# A minibinder at the strand edge of a citrate lyase holo-ACP synthase

A glutamate sat at the heart of this site, projecting from an exposed strand beside a helix rich in arginines. It belonged to the target, citrate lyase holo-[acyl-carrier protein] synthase from Gluconobacter. The structures and every gain or loss in binding described here came from computation, and none was checked by experiment.

Target sequence: MTEGPEIFYSILRAREERARRQLFILRRFERPIISVTVVSPGGEKCSPLIMNIFSEARKNICSAVKGSGARVLLEEASISSSGPEAIFVVSTLSQIEIKKMTMLLEDTHPLGRLWDLDVITPDQFSLSRANFDFPARRCLLCSDIAMNCARSKKHSVEDLHREMKQIFFLFEKEKKK

Starting binder, 74 residues: MEIIGREIKIDMPEEEAFSVVRDMLINYLGEVKDKLSPENREKVEALLEKLREKSKTGDVDIDYYIKEYEKIVS

Predicted structure:
């Protein structure tokens, strides 16, 4: 049987705040959402590297959702001067199931350290790793917590960007095997 | 922050999918009108009211409203 039609729709260009888009979707669907961004040290927001990492996040979320037997009801991807971001609404899965899925992707996928997969509940709370007793995310370059390294500016933007590029290169190399 | 590009994919029965797109357009026009010149705001407000009224019947030509908005702000 054919699935319901997939509608591609070009929405008018205008300034719109991310929080207002998320709130509208949360209220319209009354389901948790997945907010997707890419970890982006420094000022480069929409480079080909960033866009490729973003594209892989979207693919992997879609695959994980379908693999669980659920559907992606809505996927909105947008690009602004602050970089790419996406919002997902999925069928059937509870907010707990969605959070576990996103943490698994972040922790086990070769690119997972480069993704920010945030789960926001219908009452507008972001679910944290601490709510599930999961450890904080690690720095790309050392064993410290990523937030601590960013706050102290322990690593240069160039070194962080080079590591991101290396992570993506190795992912592409392994995918071809 | 200005959005440069947007892509929307919807996987649900066609009638429900159009309802989602219609509601997104209503929300979008309601948000953007407050950032327009007074003259264009009034035109978009009038367009939005027509869209809201038509939405009560459930038979909305979404492309028409997009094109009319683009004429206003061009």
């Amino acid at each position: 049987m054919t699935e319901g039609p997939e509608i591609f729709y070009s929405i008018l260009r205008a300034r719109e705040e991310r929080a207002r888009r998320q709130l509208f979707i949360l209220r319209r669907f009354e389901r948790p959402i997945i907010s997707v961004t890419v970890v982006s040290p420094g000022g480069e927001k929409c480079s080909p590297l960033i866009m490729n990492i973003f594209s892989e996040a979207r693919k992997n979320i879609c695959s994980a959702v379908k693999g669980s037997g659920a559907r992606v009801l809505l996927e909105e991807a947008s690009i602004s001067s602050s970089g790419p971001e996406a919002i997902f609404v999925v069928s059937t899965l509870s907010q707990i199931e969605i959070k576990k899925m996103t943490m698994l992707l972040e922790d086990t996928h070769p690119l997972g350290r480069l993704w920010d997969l945030d789960v926001i509940t219908p009452d507008q709370f972001s679910l944290s790793r601490a709510n599930f007793d999961f450890p904080a995310r690690r720095c790309l370059l050392c064993s410290d917590i990523a937030m601590n390294c960013a706050r102290s500016k322990k690593h240069s933007v160039e070194d962080l960007h080079r590591e991101m590029k290396q992570i993506f290169f190795l992912f592409e190399k392994e995918k071809k095997k | 922050m200005e959005i440069i590009g947007r892509e929307i994919k919807i996987d649900m029965p066609e009638e429900e999918a159009f309802s989602v797109v219609r509601d997104m357009l209503i929300n979008y026009l309601g948000e953007v009108k407050d950032k327009l010149s007074p003259e264009n705001r009034e035109k978009v407000e009038a367009l939005l009211e027509k869209l809201r009224e038509k939405s009560k019947t459930g038979d909305v030509d979404i492309d028409y409203y997009i094109k009319e908005y683009e004429k206003i702000v061009s």

The binder's second strand paired with the target's through backbone hydrogen bonds to Leu73, Glu75 and Ala77, flanking that glutamate, Glu76. Its first helix lay against target Arg20, Phe24, Arg28 and Phe29. A script chose two substitutions per trial, and each variant was compared with the working design, the best one so far.

## The helix contact and the paired strand

Trial 1 combined Asp23His and Asp63Pro. Binder Asp23 formed a salt bridge with target Arg28, while Asp63 only grazed target Tyr9. My read was a large loss in predicted affinity. No reliable complex emerged. Histidine lacks the charge for that bridge, and proline could have disturbed the binder's third helix.

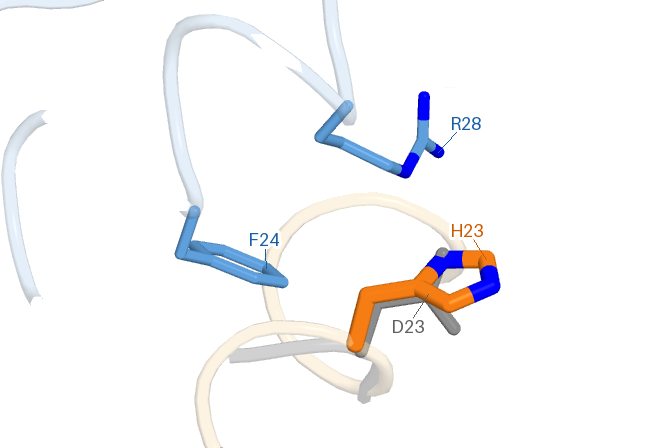
Asp23His overlaid on the earlier pose near target Phe24 and Arg28, with the old side chain gray, the new one orange and target residues blue. Here and below, any dashes link polar atoms that lie close in one sampled model; the description keeps to bonds found in a majority of the models.

Trial 2 made Arg6Glu and Lys9His. Binder Arg6 bridged to target Glu16 and Glu76, and Lys9 touched target Phe8 and paired with the Glu75 backbone. The substitutions severely compromised predicted affinity. The binder's placement became uncertain, perhaps because its new glutamate faced acidic neighbors.

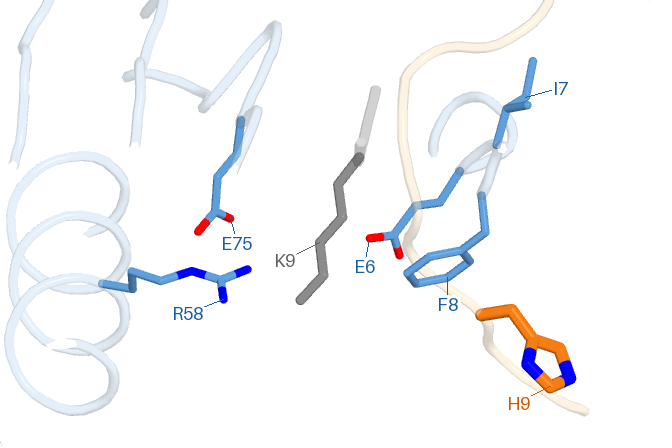
Lys9His overlaid on the earlier pose near target Phe8, Arg58 and Glu75.

Trial 3 examined Ile3Ala and Glu7Lys. Binder Ile3 rested against target Arg21, and Glu7 formed a salt bridge with target Arg58. Predicted binding was greatly diminished. The complex could not be modelled with confidence, and a lysine facing Arg58 would plausibly turn attraction into repulsion.

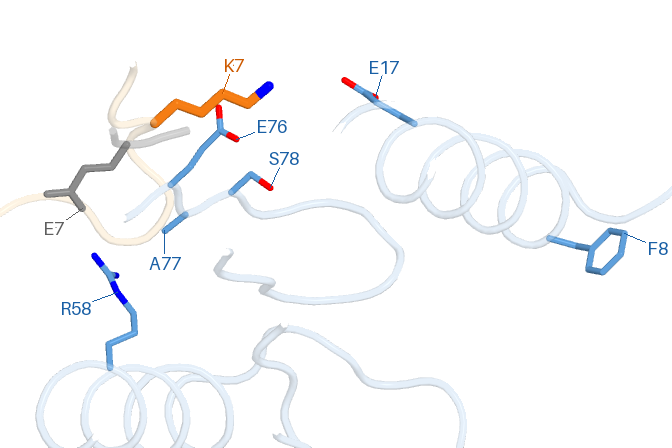
Glu7Lys near target Phe8, Arg58 and Ala77.

Trial 4 paired Glu7Lys with Ile4Phe, replacing a binder isoleucine that touched target Ser80 and bonded to the Ile79 backbone. Computed affinity decreased sharply relative to the working design. Again no dependable pose appeared, which cast suspicion on the shared charge reversal without isolating it.

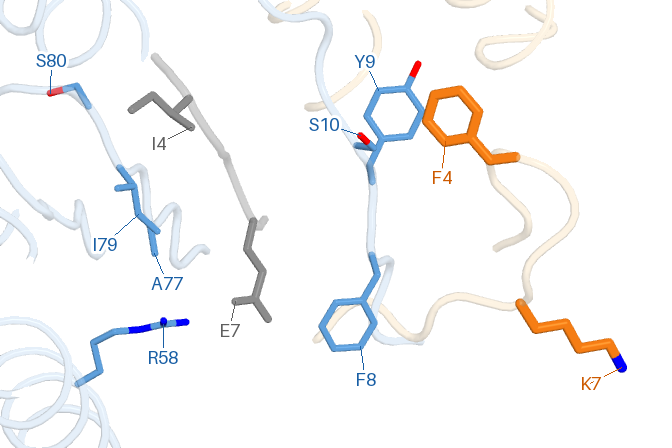
Ile4Phe and Glu7Lys overlaid on the earlier pose near target Arg58, Ile79 and Ser80.

Trial 5 introduced Glu2Gln and Ile8Val, where the old binder residues touched target Arg15 and Glu76, respectively. With these in the binder, predicted affinity rose substantially, and this became the working design. Gln2 had no lasting contact, and Val8 only brushed the target strand. The binder shifted, giving up some contacts near its N-terminus while Lys9 settled against target Glu75 and Met24 reached target Leu74 and Glu76. The smaller valine may have allowed a closer fit, though neither substitution was tested alone.

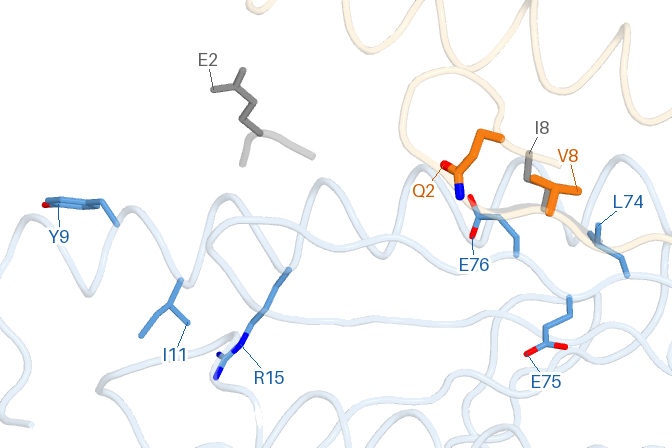
Ile8Val and Glu2Gln with target Arg15, Leu74, Glu75 and Glu76.

## Around the target's Phe29 and Glu76

Trial 6 made Lys9Gln and Val20Ser. Binder Lys9 lay along target Glu75, and Val20 against target Phe29. Predicted affinity went far down. No convincing pose remained. Serine offers an aromatic ring little nonpolar surface, and glutamine removed a positive charge beside Glu75, so either could have contributed.

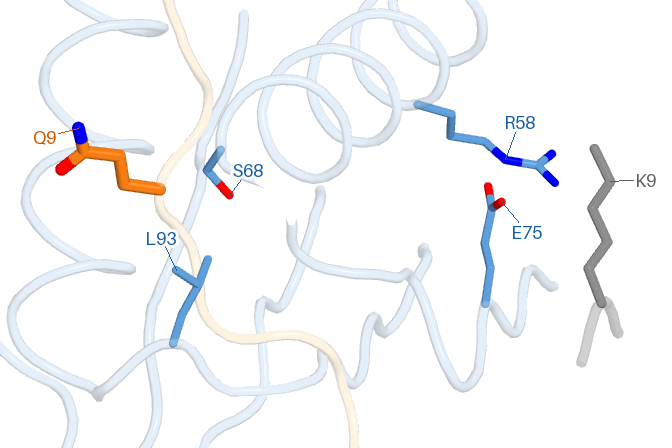
Lys9Gln overlaid on the earlier pose near target Arg58 and Glu75.

Trial 7 tried Val20Ile at the same Phe29 contact, plus Lys35Leu, replacing the binder's salt-bridge partner for target Glu17. I read the prediction as a large loss in affinity. Ile20 still met Phe29, but Leu35 hardly reached Glu17, and binder Tyr28 lost a hydrogen bond to target Glu76. The missing bridge or the extra bulk at position 20 may have been responsible.

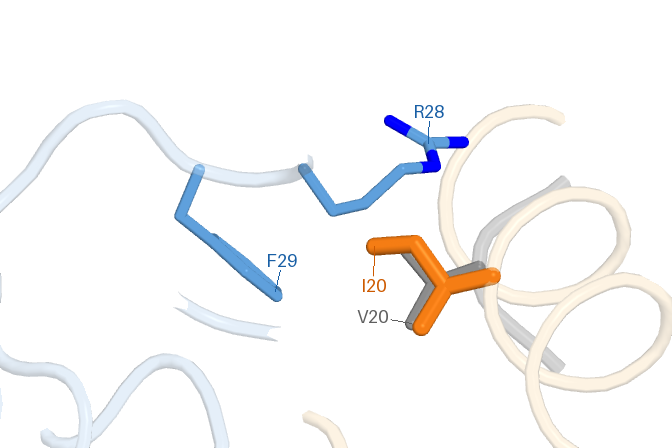
Val20Ile beside target Arg28 and Phe29.

Trial 8 combined Arg6Ile and Glu31Ala. Binder Arg6 now lay across target Arg21, Glu76 and Ser78, bridging to Glu76, while Glu31 skimmed Arg21. The pair badly compromised modelled affinity. In a shifted pose, Ile6 kept only Glu76, Ala31 touched target Arg20, and binder Tyr28 lost its hydrogen bond. Isoleucine was probably too short to span the surface arginine had covered.

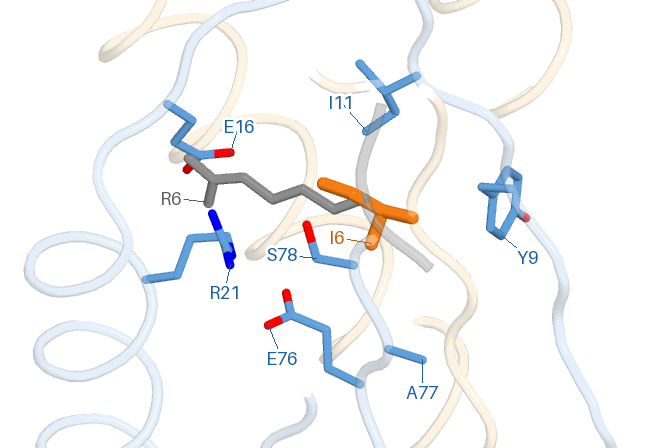
Arg6Ile near target Arg21, Glu76 and Ser78, with the old binder overlaid on the new pose.

Trial 9 examined Arg6Lys with Tyr28His, changing two binder residues that bonded to target Glu76. Predicted binding was diminished, though less drastically. The pose moved, with Lys6 bridging to target Glu16 and Glu76, and His28 lying against target Ala14 and Glu16. Keeping the charge evidently did not preserve the arrangement, perhaps because histidine lacked tyrosine's reach.

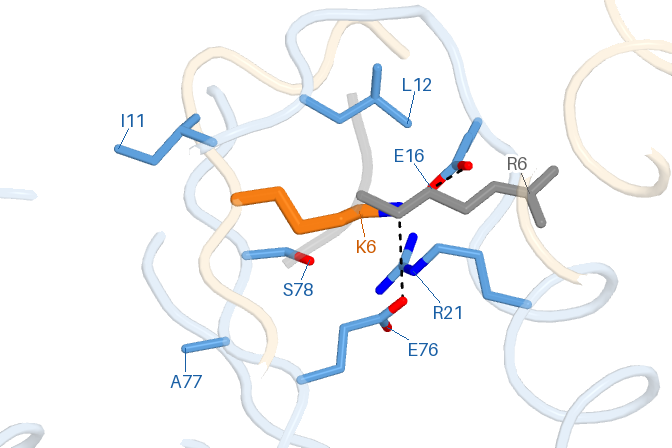
Arg6Lys near target Glu16, Arg21 and Glu76, with the old binder overlaid on the new pose.

## Along the strand edge

Trial 10 made Glu7Phe and Asn27Asp. Binder Glu7 bridged to target Arg58, and Asn27 leaned on target Phe24. Computed affinity fell well below that of the working design. The binder found no trustworthy position. Losing the bridge and placing a charge against an aromatic ring were both plausible costs.

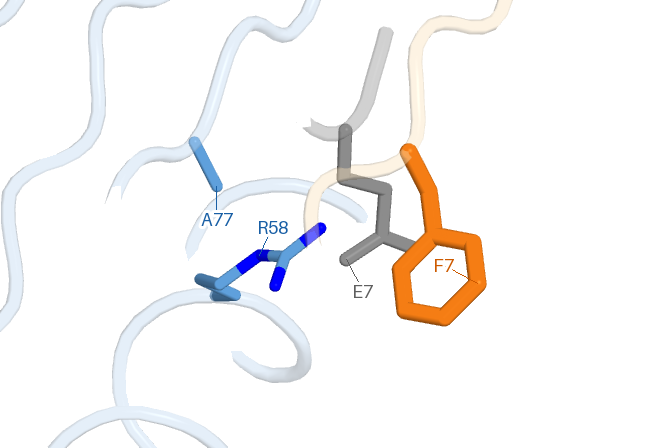
Glu7Phe overlaid on the earlier pose near target Arg58 and Ala77.

Trial 11 introduced Asp11Gly and Val20Leu. Binder Asp11 formed a salt bridge with target Arg71, and Val20 touched target Phe29. With both installed, predicted affinity dropped steeply. Gly11 kept the backbone pairing with target Leu73 but lost the bridge, and Leu20 touched target Arg28 as well as Phe29. The pose shifted, and binder Ile10 and Met24 left target Leu74. A floppier strand or crowding by leucine could explain this.

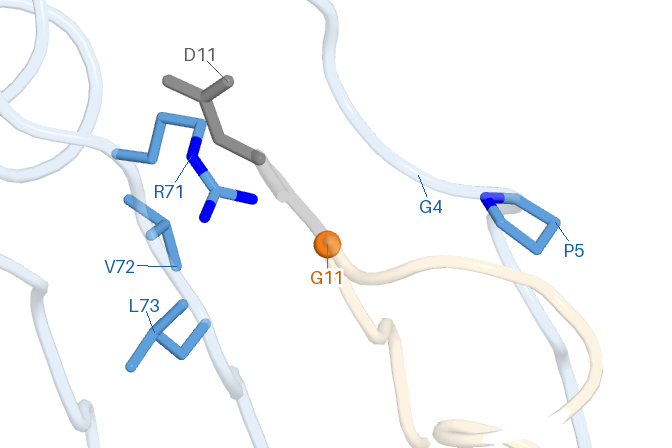
Asp11Gly near target Arg71, Val72 and Leu73.

Trial 12 paired Lys9Arg with Tyr65Phe. Binder Lys9 lay against target Glu75 and near Arg58, whereas Tyr65 had no persistent target contact. Predicted affinity went down heavily. No credible complex formed, and the earlier contacts do not explain why such conservative substitutions cost so much.

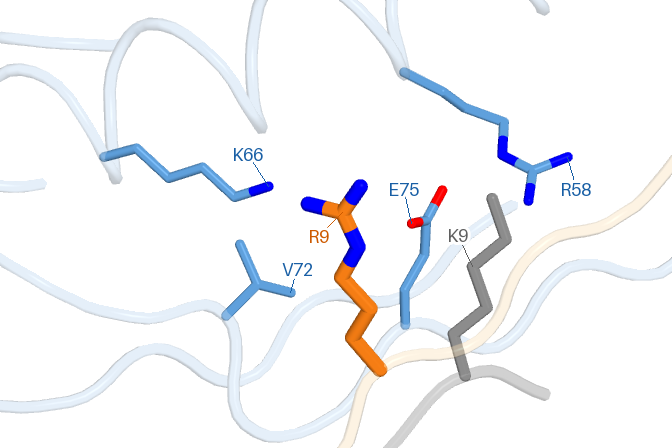
Lys9Arg overlaid on the earlier pose near target Arg58 and Glu75.

Trial 13 tried Glu7Arg at the bridge to target Arg58, with Met24Tyr. Binder Met24 nestled among target Phe24, Leu74 and Glu76. My reading was another large predicted loss. The pose was unresolved. Arginine probably repelled Arg58, and a rigid ring may not have fitted where flexible methionine had.

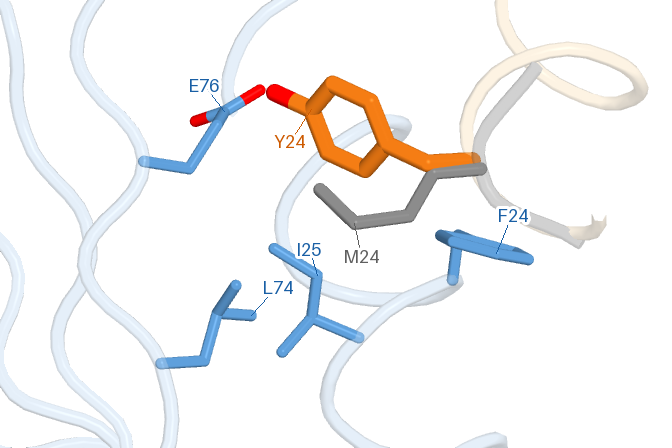
Met24Tyr overlaid on the earlier pose near target Phe24, Leu74 and Glu76.

## Between the target's strand and helix

Trial 14 combined Arg6His and Glu31Ile. Binder Arg6 spanned target Arg21, Glu76 and Ser78, and Glu31 just reached Arg21. The substitutions strongly compromised predicted affinity. His6 hydrogen-bonded to Glu76 but lost the other partners, while Ile31 met target Glu17 and Arg20. The pose shifted and binder Tyr28 left Glu76. Histidine, like isoleucine, may have covered too little at position 6.

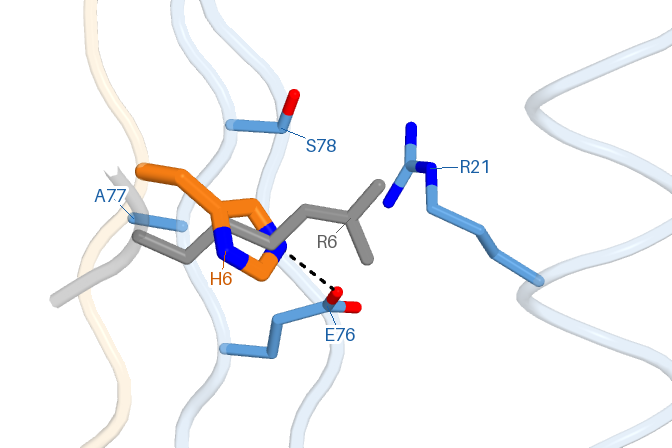
Arg6His near target Arg21, Glu76 and Ser78.

Trial 15 examined Ile4Leu and Arg6Tyr. Binder Ile4 no longer had a stable target contact, and Arg6 still spanned target Arg21, Glu76 and Ser78. Predicted binding was enhanced, and both substitutions entered the working design. Leu4 stayed clear of the target, while Tyr6 retained all of arginine's packing partners without the salt bridge. A broad neutral ring probably covered that surface while easing repulsion from Arg21, although Leu4 may have contributed indirectly.

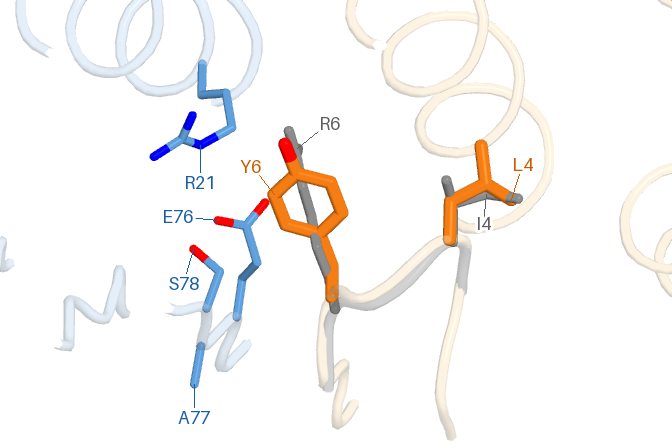
Arg6Tyr and Ile4Leu with target Arg21, Glu76 and Ser78.

Trial 16 made Ile10Glu and Asp34Glu. Binder Ile10 sat against target Leu74, and the Asp34 backbone hydrogen-bonded to target Arg13. Computed affinity decreased greatly from the working design's. The model could not place the binder reliably, perhaps because a charge now faced a nonpolar leucine.

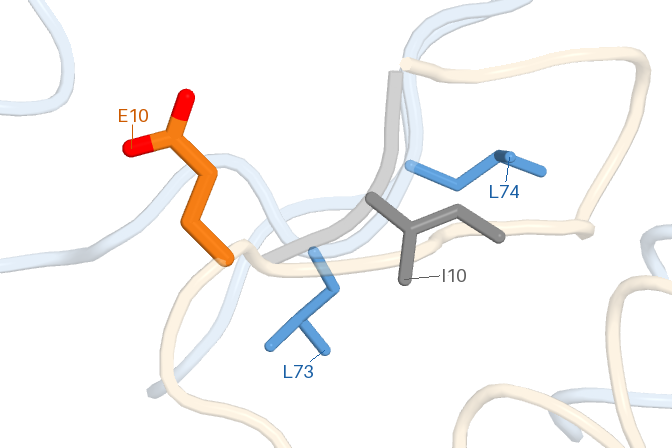
Ile10Glu overlaid on the earlier pose near target Leu73 and Leu74.

Trial 17 introduced Glu7Ser and Met24Gln. Binder Glu7 bridged to target Arg58, and Met24 touched target Leu74 and Glu76. With this pair, predicted affinity fell a long way. No firm pose survived. Serine could not replace the bridge, and glutamine was probably too polar beside Leu74.

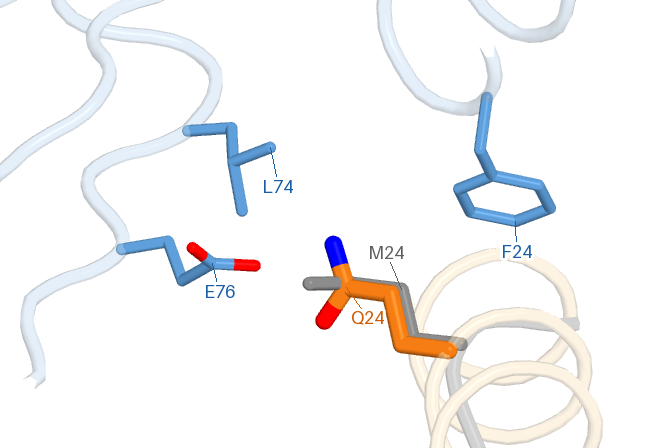
Met24Gln overlaid on the earlier pose near target Phe24, Leu74 and Glu76.

Trial 18 paired Glu31Ile with Lys35Arg. Binder Glu31 rested on target Arg21, and Lys35 bridged to target Glu17. Predicted affinity went up, and both substitutions were kept. Arg35 preserved the bridge, and Ile31 lay across target Glu17, Arg20 and Arg21, probably against the nonpolar stems of their side chains. Binder Tyr28 also reached Arg21, and Asp23 met target Phe24. Since Glu31Ile had also appeared in a losing variant, any benefit seemed to depend on its companions.

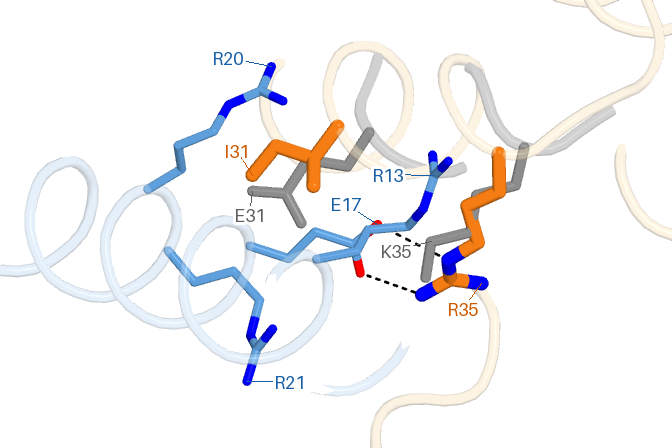
Glu31Ile and Lys35Arg with target Arg13, Glu17, Arg20 and Arg21.

## The whole interface

That variant was the best overall, carrying Glu2Gln, Ile4Leu, Arg6Tyr, Ile8Val, Glu31Ile and Lys35Arg. It had a confidently modelled interface and was predicted to bind far better than the start.

Final sequence: MQILGYEVKIDMPEEEAFSVVRDMLINYLGIVKDRLSPENREKVEALLEKLREKSKTGDVDIDYYIKEYEKIVS

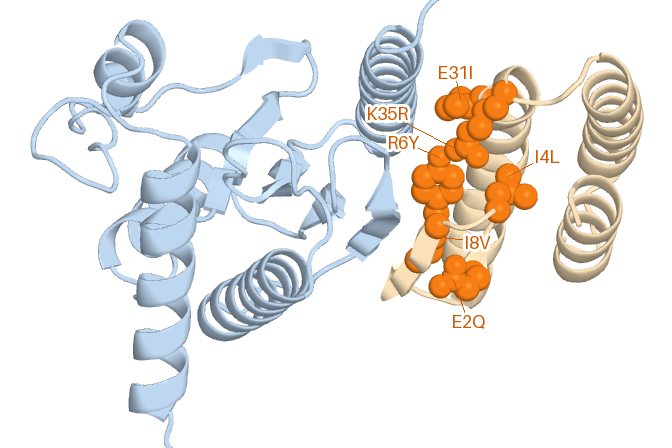
The final complex, with the target pale blue, the binder pale orange and side chains that differ from the start as orange spheres.

Because substitutions came in pairs, preferences at single positions remain inferences. The predictions favored a binder strand paired with target Leu73, Glu75 and Ala77, with acids at binder positions 7 and 11 facing target Arg58 and Arg71. On that strand they favored tyrosine at 6 across target Arg21, Glu76 and Ser78, a compact valine at 8, lysine at 9 beside target Glu75, and nonpolar isoleucine at 10 against target Leu74.

On the binder's helix, they favored valine at 20 against target Phe29, aspartate at 23 for target Arg28, methionine at 24 between target Phe24 and Leu74, and tyrosine at 28 bonding to target Glu76. Isoleucine at 31 suited the final setting, together with a positive residue at 35 for target Glu17.

The predictions argued against removing or reversing the acid at binder position 7, shortening the side chain at 6, resizing the one at 20, and placing polar groups against the target's Leu74 or Phe29.